# Shaping a nanobody against GK0828, substitution by substitution

The target is GK0828, a UPF0738 family protein from the Bacillaceae. The site of interest spans a set of beta strands, their neighboring loops and an adjacent helical surface. The binder is a 122-residue nanobody that approaches mainly through two of its binding loops, CDR2 and CDR3.

Target sequence: MNEKWIVERVEREGGRLWLYVNDAPVPLARVTPKRHMLVDSDALAFAYILETDDRFLYVMIPKPWWPELKAALDAKEPVWLRCGERTLELEQFHDELSYLLENIRGNANYGEALEQAVQDVFFEQ

Starting nanobody: QWQLVESGGGLVQAGGSLRLSCTASGFTVSNYIMGWYRQTAGNEREWVAAILRYDLALYADSVKGRFTISRDNAKNTVYLQMNSLKPEDTAVYYCAAIYYGSIMKGSGVKYWGQGTPVTVSS

This is the structural model for those sequences.
């Protein structure tokens, strides 16, 4: 299993969505954003892929933060990762999230809990 | 109607190489995460490799550095180049088309191939 970084706080500020992680196992200066997102159906979390020298890392955004993701998506706010004073833009975040949400929408094969949570937060109908 | 057809399996000595192919019909491979899984008798299928949008490749730790996944969109075909094969690589290999974003377990697979057996002798 590749290494996971759990987002512990989010903030919409300065026209950006800030995702905060504590005690990152690798300094942000050593990672590259890979412009891809996945979903963990069991954890009810989106994952943004980062790459280090020798492996992938995953910025995990669990369901409690999804309302802020929705707001940033609607406002087209760039998404940035922050750990201490270091920051990193998560490139292609909105395109990847949008594509992923449309594939999950109405698709119980991702798991009923995930499908329902995505519907409730992102597609209020 | 859809189809995934694997080929290229067989018997090979340890240290050898094989190239598996998986050709799709009825859907376009570039619209999915395409992956390879393998299964030994009595065990669940285990993920081996995946190729995402824009050709980002991910690998299980057990094959990293030895296997390479690639895609030829013009031929609607995905490949798995397997080098430095070990007896523990012996399995039936399955090509899969995966719902976007769900590659950690087999539960997110939309289409499975029929499998191609690989035997690595010592």
């Amino acid at each position: 299993m590749n290494e996971k970084w759990i987002v512990e706080r989010v903030e919409r500020e300065g026209g950006r969505l800030w995702l905060y992680v504590n005690d990152a196992p690798v300094p942000l200066a050593r990672v590259t954003p890979k412009r891809h997102m996945l979903v963990d159906s069991d954890a009810l979390a989106f994952a943004y892929i980062l790459e280090t020298d020798d492996r992938f890392l995953y910025v995990m955004i669990p369901k409690p933060w999804w309302p802020e993701l929705k707001a940033a998506l609607d406002a087209k706010e760039p998404v940035w990762l922050r750990c201490g004073e270091r920051t990193l833009e998560l490139e292609q975040f909105h395109d990847e999230l949008s594509y992923l949400l449309e594939n999950i929408r109405g698709n119980a094969n991702y798991g009923e809990a995930l499908e329902q949570a995505v519907q409730d937060v992102f597609f209020e109908q | 109607q859809w189809q995934l057809v694997e080929s290229g399996g067989g018997l090979v000595q340890a240290g050898g190489s094989l190239r598996l192919s998986c050709t799709a019909s009825g859907f376009t491979v570039s619209n999915y995460i395409m992956g390879w899984y393998r299964q030994t008798a009595g065990n669940e299928r285990e993920w081996v490799a995946a190729i995402l949008r824009y050709d980002l490749a991910l690998y299980a730790d057990s094959v990293k550095g030895r296997f390479t996944i690639s895609r030829d969109n013009a031929k609607n075909t995905v490949y798995l180049q397997m080098n430095s094969l070990k007896p523990e690589d012996t399995a039936v290999y399955y090509c899969a088309a995966i719902y976007y974003g769900s590659i950690m377990k087999g539960s997110g697979v939309k289409y499975w191939g029929q499998g191609t057996p690989v035997t690595v002798s010592s």

In the starting model, CDR2 sits against target K34, H36 and F56 and reaches across to E96. CDR3 pairs with the target backbone at V39 and touches the helical residues Y99, L100, N103, N109 and Y110. Numbering runs sequentially along each chain, with no antibody scheme applied.

All structures here are models, and every effect on binding is an estimate that has not been tested in the lab. Each round alters the best design so far and is judged against it.

## Round 1: I33W

Binder I33, in CDR1, only grazes target L38. Replacing it with tryptophan lowers predicted affinity, so isoleucine stays.

The variant has no reliable modeled placement, which leaves its new contacts unknown. A large indole ring may simply be too much for the space beside the target strand.

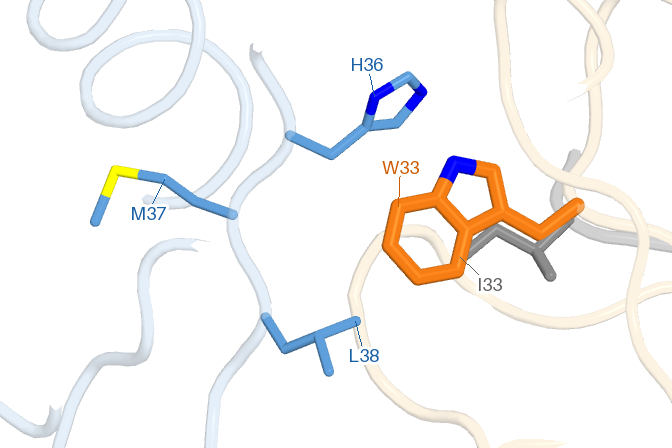
Binder I33W near target H36, M37 and L38, with the old side chain in gray, the new one in orange and target residues in blue. Throughout, dashed lines are the polar contacts of just the one model drawn; the text goes by what most predictions agree on, which may be fewer bonds.

## Round 2: L52N/Y100W

In CDR2, L52 rests on target H36. In CDR3, Y100 hydrogen-bonds to target E96, lies against Y99, L100 and N103, and bonds through its backbone to Y110. With asparagine and tryptophan in their places, predicted affinity falls sharply, and neither is kept.

The model cannot place this variant with confidence. Lost hydrophobic contact at 52 or crowding at 100 could be responsible, but the pair does not separate them.

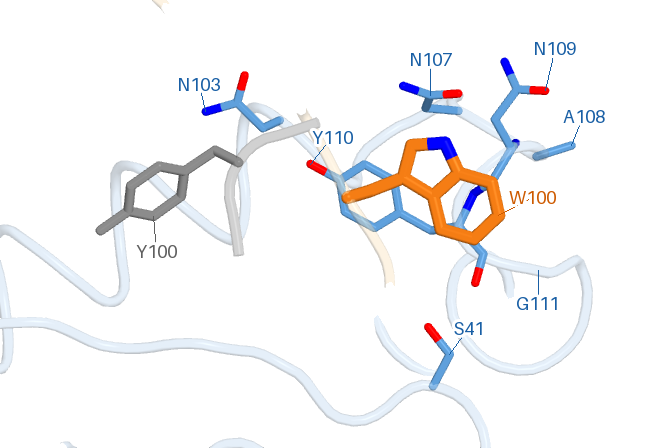
Binder Y100W, laid onto the earlier design's pose, near target S41, N103, N109 and Y110.

## Round 3: Y54T/Y99I

Two binder tyrosines give way to smaller, branched residues. Y54 in CDR2 leans on target H36, while Y99 in CDR3 hydrogen-bonds to target N109 and presses against both N109 and Y110. The result is a large drop in predicted affinity, and the starting design stands.

No dependable pose emerges. Each substitution removes a broad ring, and isoleucine has no side-chain group for hydrogen bonding, so either could contribute.

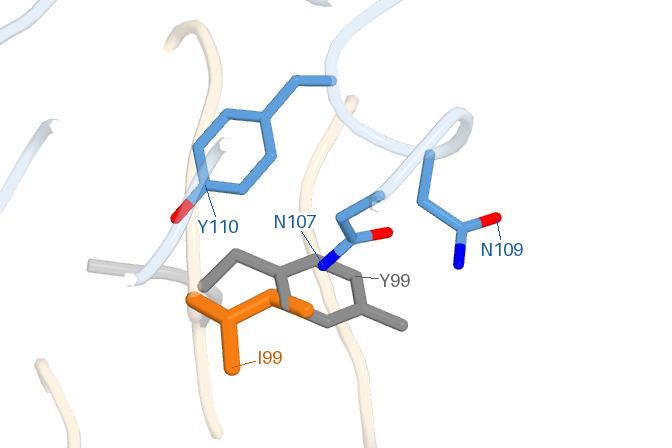
Binder Y99I, laid onto the earlier design's pose, beside target N107, N109 and Y110.

## Round 4: N31F/Y99H

CDR1 residue N31, which has no steady target contact, becomes phenylalanine. Binder Y99, against target N109 and Y110, becomes histidine. Predicted affinity falls steeply, and both are dropped.

The binding geometry is again uncertain. Histidine may be too short to reproduce tyrosine's contacts, or the new ring in CDR1 may disturb the neighboring loops.

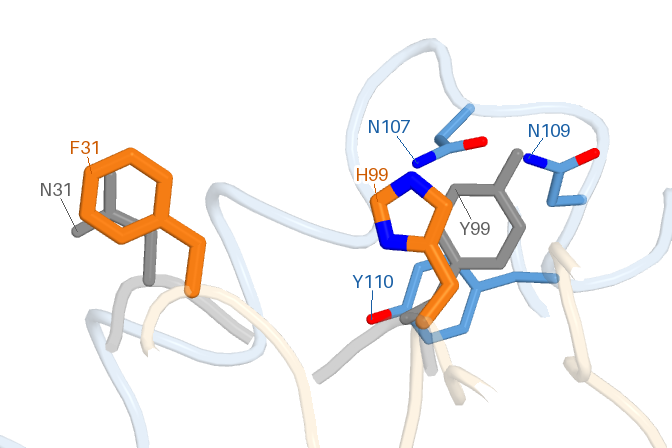
The binder substitutions Y99H and N31F, with target N107, N109 and Y110.

## Round 5: I103V

I103 in CDR3 lies against target L38, and valine shortens it by one carbon. Predicted affinity rises, making this the best design so far.

V103 contacts target D40 and forms a backbone-to-backbone hydrogen bond with V39. Valine keeps the branched shape that suits a strand, and its smaller size probably lets the two backbones draw closer.

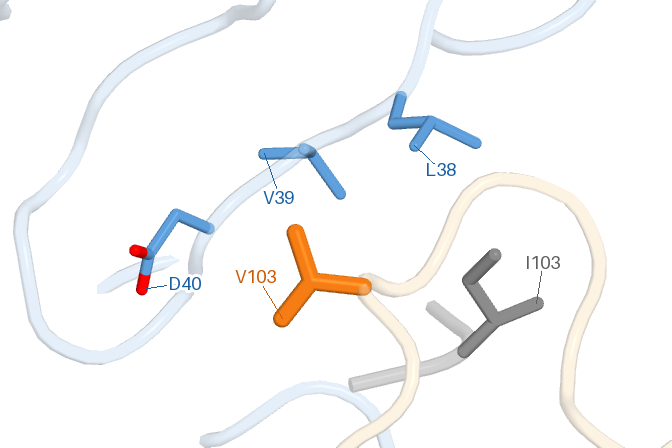
Binder I103V alongside target L38, V39 and D40.

## Round 6: L56F

Binder L56, in CDR2, touches target K34, H36 and F56. Phenylalanine here raises predicted affinity and is carried forward.

The ring keeps those neighbors and also reaches target I49, suggesting that it fills this partly aromatic patch more completely. Elsewhere, binder L58 gains contact with target I49, and framework K64 forms a salt bridge with target E51 and settles against D54. Binder V103 loses its new contacts with target V39 and D40, so the gain seems to involve a wider adjustment of the interface.

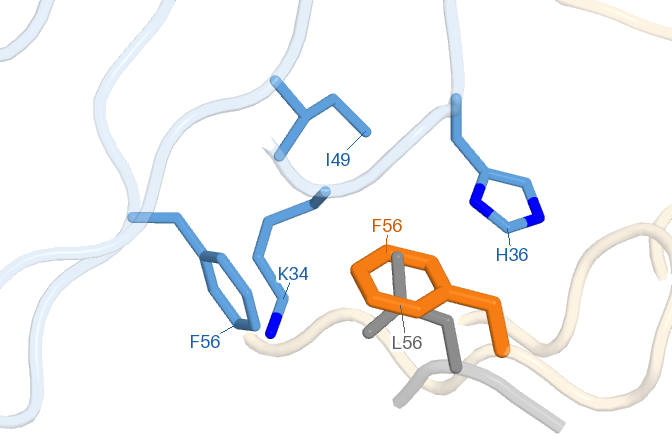
Binder L56F among target K34, H36, I49 and F56.

## Round 7: Y99P

Proline replaces binder Y99, which lies against target N109 and Y110 and hydrogen-bonds to N109. Predicted affinity falls a long way, so the substitution is not adopted.

Proline still touches both residues but lacks the hydrogen bond. Next door, binder Y100 loses its bond to target E96 and its contact with N103, and binder M104 leaves target Y58. Proline restricts the backbone, and in this sequence it may bend CDR3 away from useful contacts.

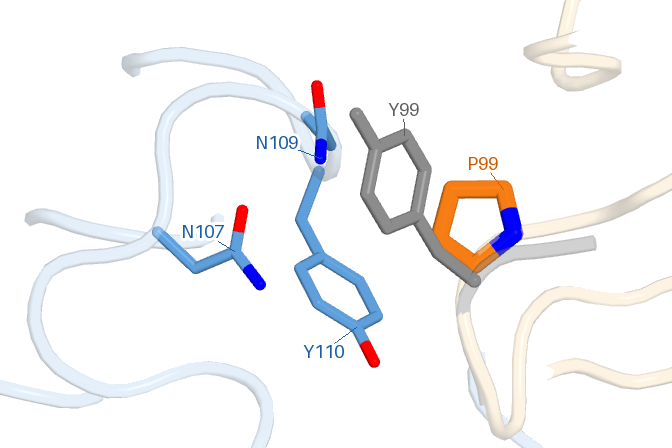
Binder Y99P beside target N107, N109 and Y110.

## Round 8: F56N/A57Y

Binder F56, covering target K34, H36, I49 and F56, becomes asparagine. Its CDR2 neighbor A57, which just brushes target F56, becomes tyrosine. Together they cause a large fall in predicted affinity and are discarded.

There is no trustworthy pose to inspect. A small polar amide is probably a poor replacement for the ring, although extra bulk at 57 could also be to blame.

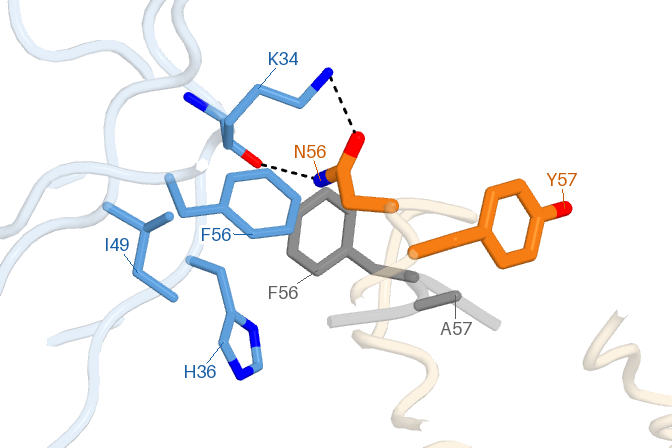
Binder F56N/A57Y with target K34, H36, I49 and F56.

## Round 9: G101E

G101 in CDR3 makes a backbone-to-backbone hydrogen bond with target V39. When it becomes glutamate, predicted affinity drops sharply, and glycine is retained.

The backbone bond survives, E101 touches target L38, and binder Y100 gains contact with target Y110. However, Y100 loses target E96 and Y99, and binder D61 loses a salt bridge with target R55. Making room for a charged side chain at this close approach appears to shift the nanobody.

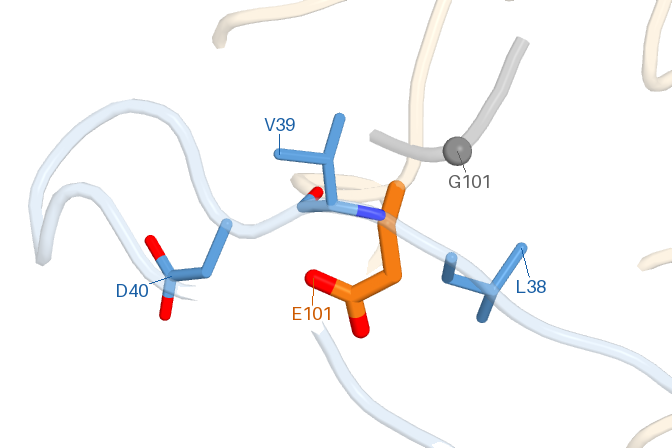
Binder G101E near target L38, V39 and D40, with the old binder laid onto the new pose.

## Round 10: Y99S/G101I

Serine replaces binder Y99, the partner of target N109 and Y110, and isoleucine replaces G101, the backbone partner of target V39. Predicted affinity ends up far lower, and the best design so far is unchanged.

The model settles on no convincing arrangement. Bulk at 101 would be a plausible cause given the previous round, but the missing ring at 99 may matter as well.

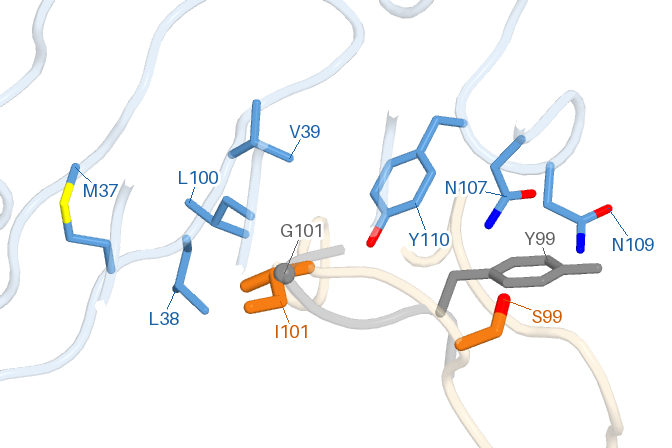
Binder Y99S/G101I with target L38, V39, L100, N109 and Y110.

## Round 11: S102L

S102 in CDR3 makes only glancing contact with target V39 and Y110. With leucine in its place, predicted affinity rises, and the substitution joins the design.

L102 sits against target Y110. The likely benefit is that a longer, nonpolar side chain covers aromatic surface that serine hardly reaches.

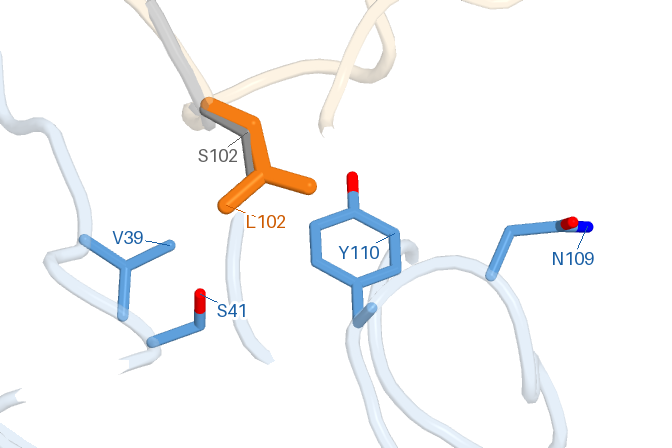
Binder S102L near target V39, S41, N109 and Y110.

## Round 12: Y99P/G108N

Binder Y99, still bonded to target N109 and resting on N109 and Y110, becomes proline. Farther along CDR3, G108, which has no steady target contact, becomes asparagine. Predicted affinity goes up, and both are carried forward.

P99 keeps contact with target N109 and Y110, while N108 only skims target S41. Binder K110 now touches target N109 and hydrogen-bonds to it, perhaps replacing the bond that tyrosine supplied. In round 7, K110 gains the contact without the bond. Both L102 and N108 are new since then, so either or both may help the loop accommodate proline.

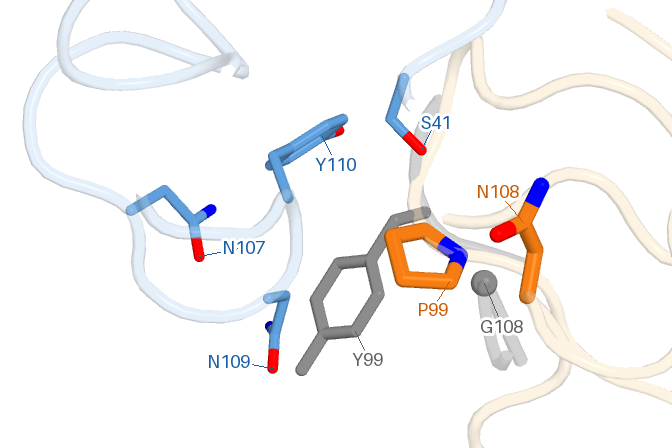
Binder Y99P/G108N with target S41, N107, N109 and Y110.

## Round 13: L102S

Binder L102, lying against target Y110, returns to serine. Predicted affinity falls, so leucine stays.

Serine makes only faint contact with target L38, V39 and Y110. Leucine is thus favored both before and after the Y99P/G108N pair, which supports the idea that covering target Y110 is useful in itself.

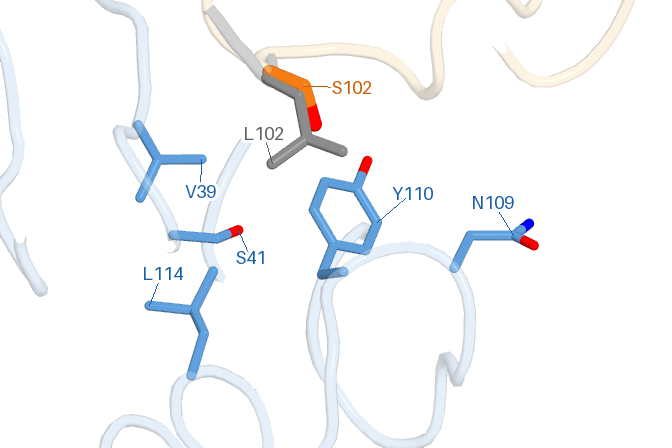
Binder L102S near target V39, S41, Y110 and L114.

## Round 14: F56M

Methionine replaces binder F56 on the patch formed by target K34, H36, I49 and F56. Predicted affinity is essentially unchanged, and phenylalanine remains in the design.

M56 touches only target K34 and H36, so the contacts alone do not explain the tie. A long, flexible, nonpolar side chain may serve about as well as a ring here.

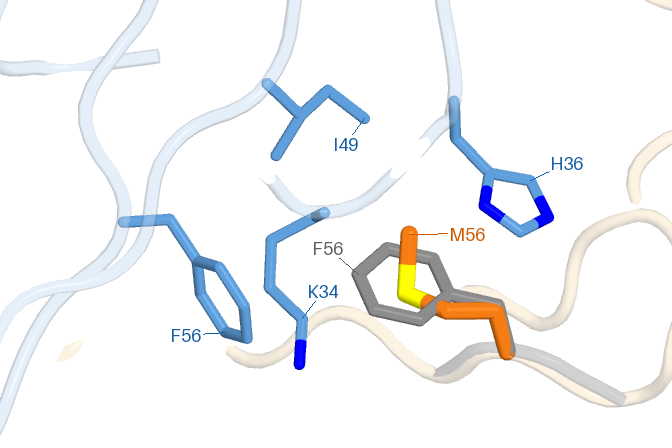
Binder F56M among target K34, H36, I49 and F56.

## Round 15: L102F/K110F

Two CDR3 residues become phenylalanine: L102, which rests on target Y110, and K110, which touches and hydrogen-bonds to target N109. A steep fall in predicted affinity follows, and neither is kept.

F102 reaches target V39, S41 and Y110. F110 still touches target N109 but loses the hydrogen bond, and binder P99 loses contact with N109 too. A loosened hold on N109 could explain the result, as could crowding by the larger ring at 102.

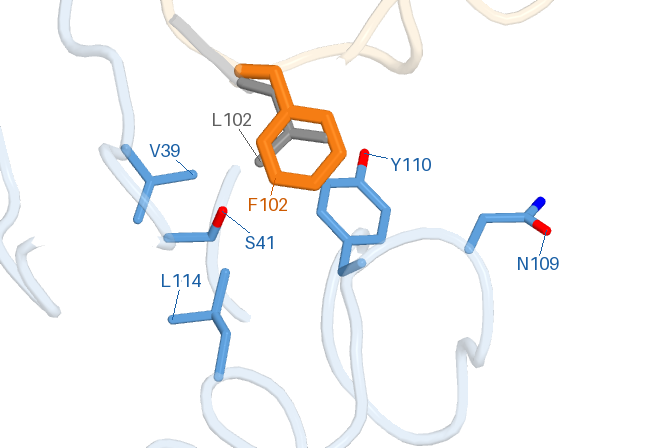
Binder L102F near target V39, S41, N109 and Y110.

## Round 16: Y100P

At this stage, binder Y100 lies against target Y99 and L100 and bonds through its backbone to target Y110. Swapping it for proline leaves predicted affinity about level, and tyrosine is retained.

P100 preserves the backbone bond and touches target Y99 and N103. Binder K64 gains contact with target R55, while binder K110 loses its hydrogen bond to target N109, so that bond seems dispensable here. Backbone placement at 100 may now matter more than the aromatic ring.

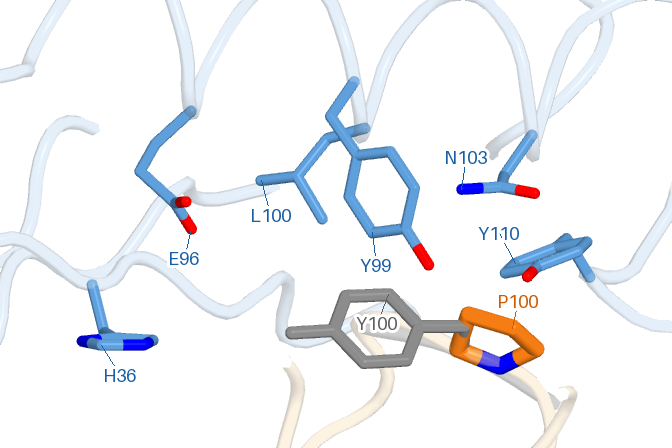
Binder Y100P with target E96, Y99, L100, N103 and Y110.

## Round 17: R53S/G101E

R53 in CDR2 forms salt bridges with target D95 and E96, leans on target Y99 and bonds through its backbone to H36. It becomes serine, while G101, paired with target V39, becomes glutamate. Predicted affinity falls heavily, and the pair is set aside.

The variant cannot be positioned reliably. Removing a positive charge beside two acidic residues is probably costly, but G101E is already very damaging alone, so the share due to R53S is unknown.

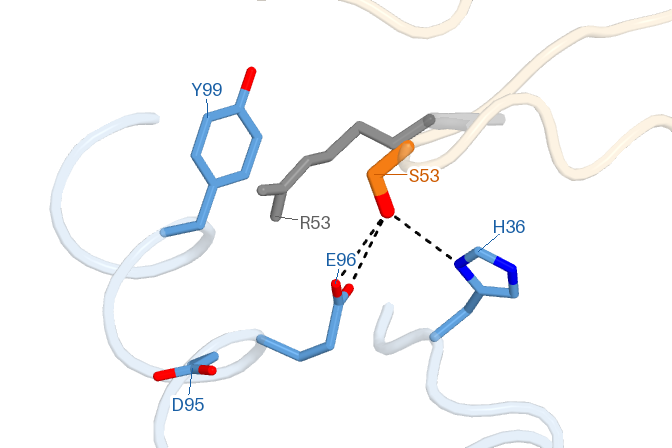
Binder R53S near target H36, D95, E96 and Y99.

## Round 18: Y54F

Y54 in CDR2 now only brushes target H36, D95 and E96. Phenylalanine removes its hydroxyl group, and predicted affinity holds steady, leaving tyrosine in place.

F54 remains in light contact with target H36 and E96. The hydroxyl appears to add little at this position.

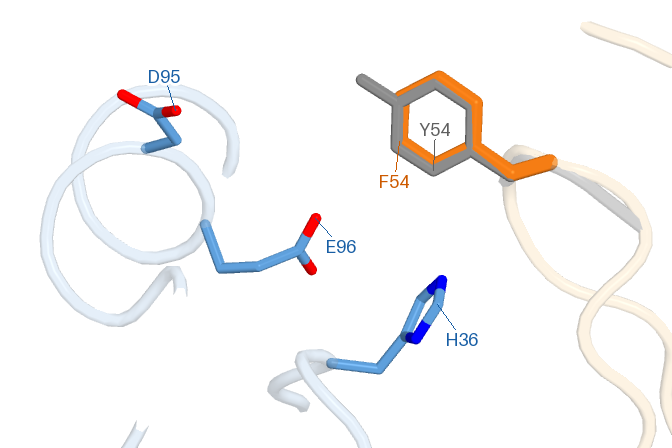
Binder Y54F near target H36, D95 and E96.

## The resulting design: L56F/Y99P/S102L/I103V/G108N

The best design overall is the one from round 12. Its predicted affinity is far higher than that of the starting nanobody, and its interface is modeled with confidence.

Final nanobody: QWQLVESGGGLVQAGGSLRLSCTASGFTVSNYIMGWYRQTAGNEREWVAAILRYDFALYADSVKGRFTISRDNAKNTVYLQMNSLKPEDTAVYYCAAIPYGLVMKGSNVKYWGQGTPVTVSS

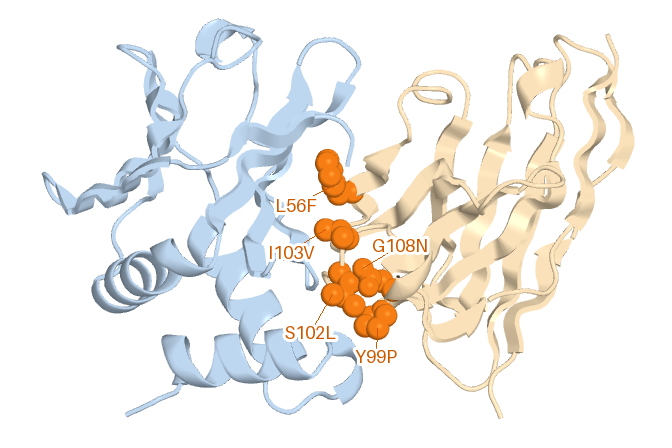
The whole final complex, with the target in pale blue, the binder in pale orange and side chains that differ from the start as orange spheres.

## What this target wants from a binder

Along the target strand at L38 to D40, the predictions favor close backbone pairing and compact side chains. Binder G101 and V103 both hydrogen-bond to the backbone of target V39 in the final model, with glycine preferred to glutamate at 101 and valine to isoleucine at 103. Binder M104 covers target L38, and K105 pairs with target D42.

Around target N109 and Y110, the models favor leucine over serine at binder position 102. Binder position 100 supplies a backbone bond and accepts tyrosine or proline, while K110 offers target N109 a polar partner. Proline at binder position 99 depends on context, and is favored only in the company of L102 and N108.

On the patch formed by target K34, H36, I49 and F56, the predictions prefer a sizable nonpolar residue at binder position 56, either phenylalanine or methionine, with L52 and L58 nearby. Binder R53 meets target D95 and E96, and K64 meets target E51, although no round isolates these positive charges. Binder position 54 takes tyrosine or phenylalanine about equally.

The predictions argue against tryptophan at binder position 33, glutamate at 101 and serine at 102. They also disfavor the pairs that put small polar residues at 52, 53, 54 or 56, or phenylalanine at both 102 and 110, though those losses cannot be assigned to a single substitution.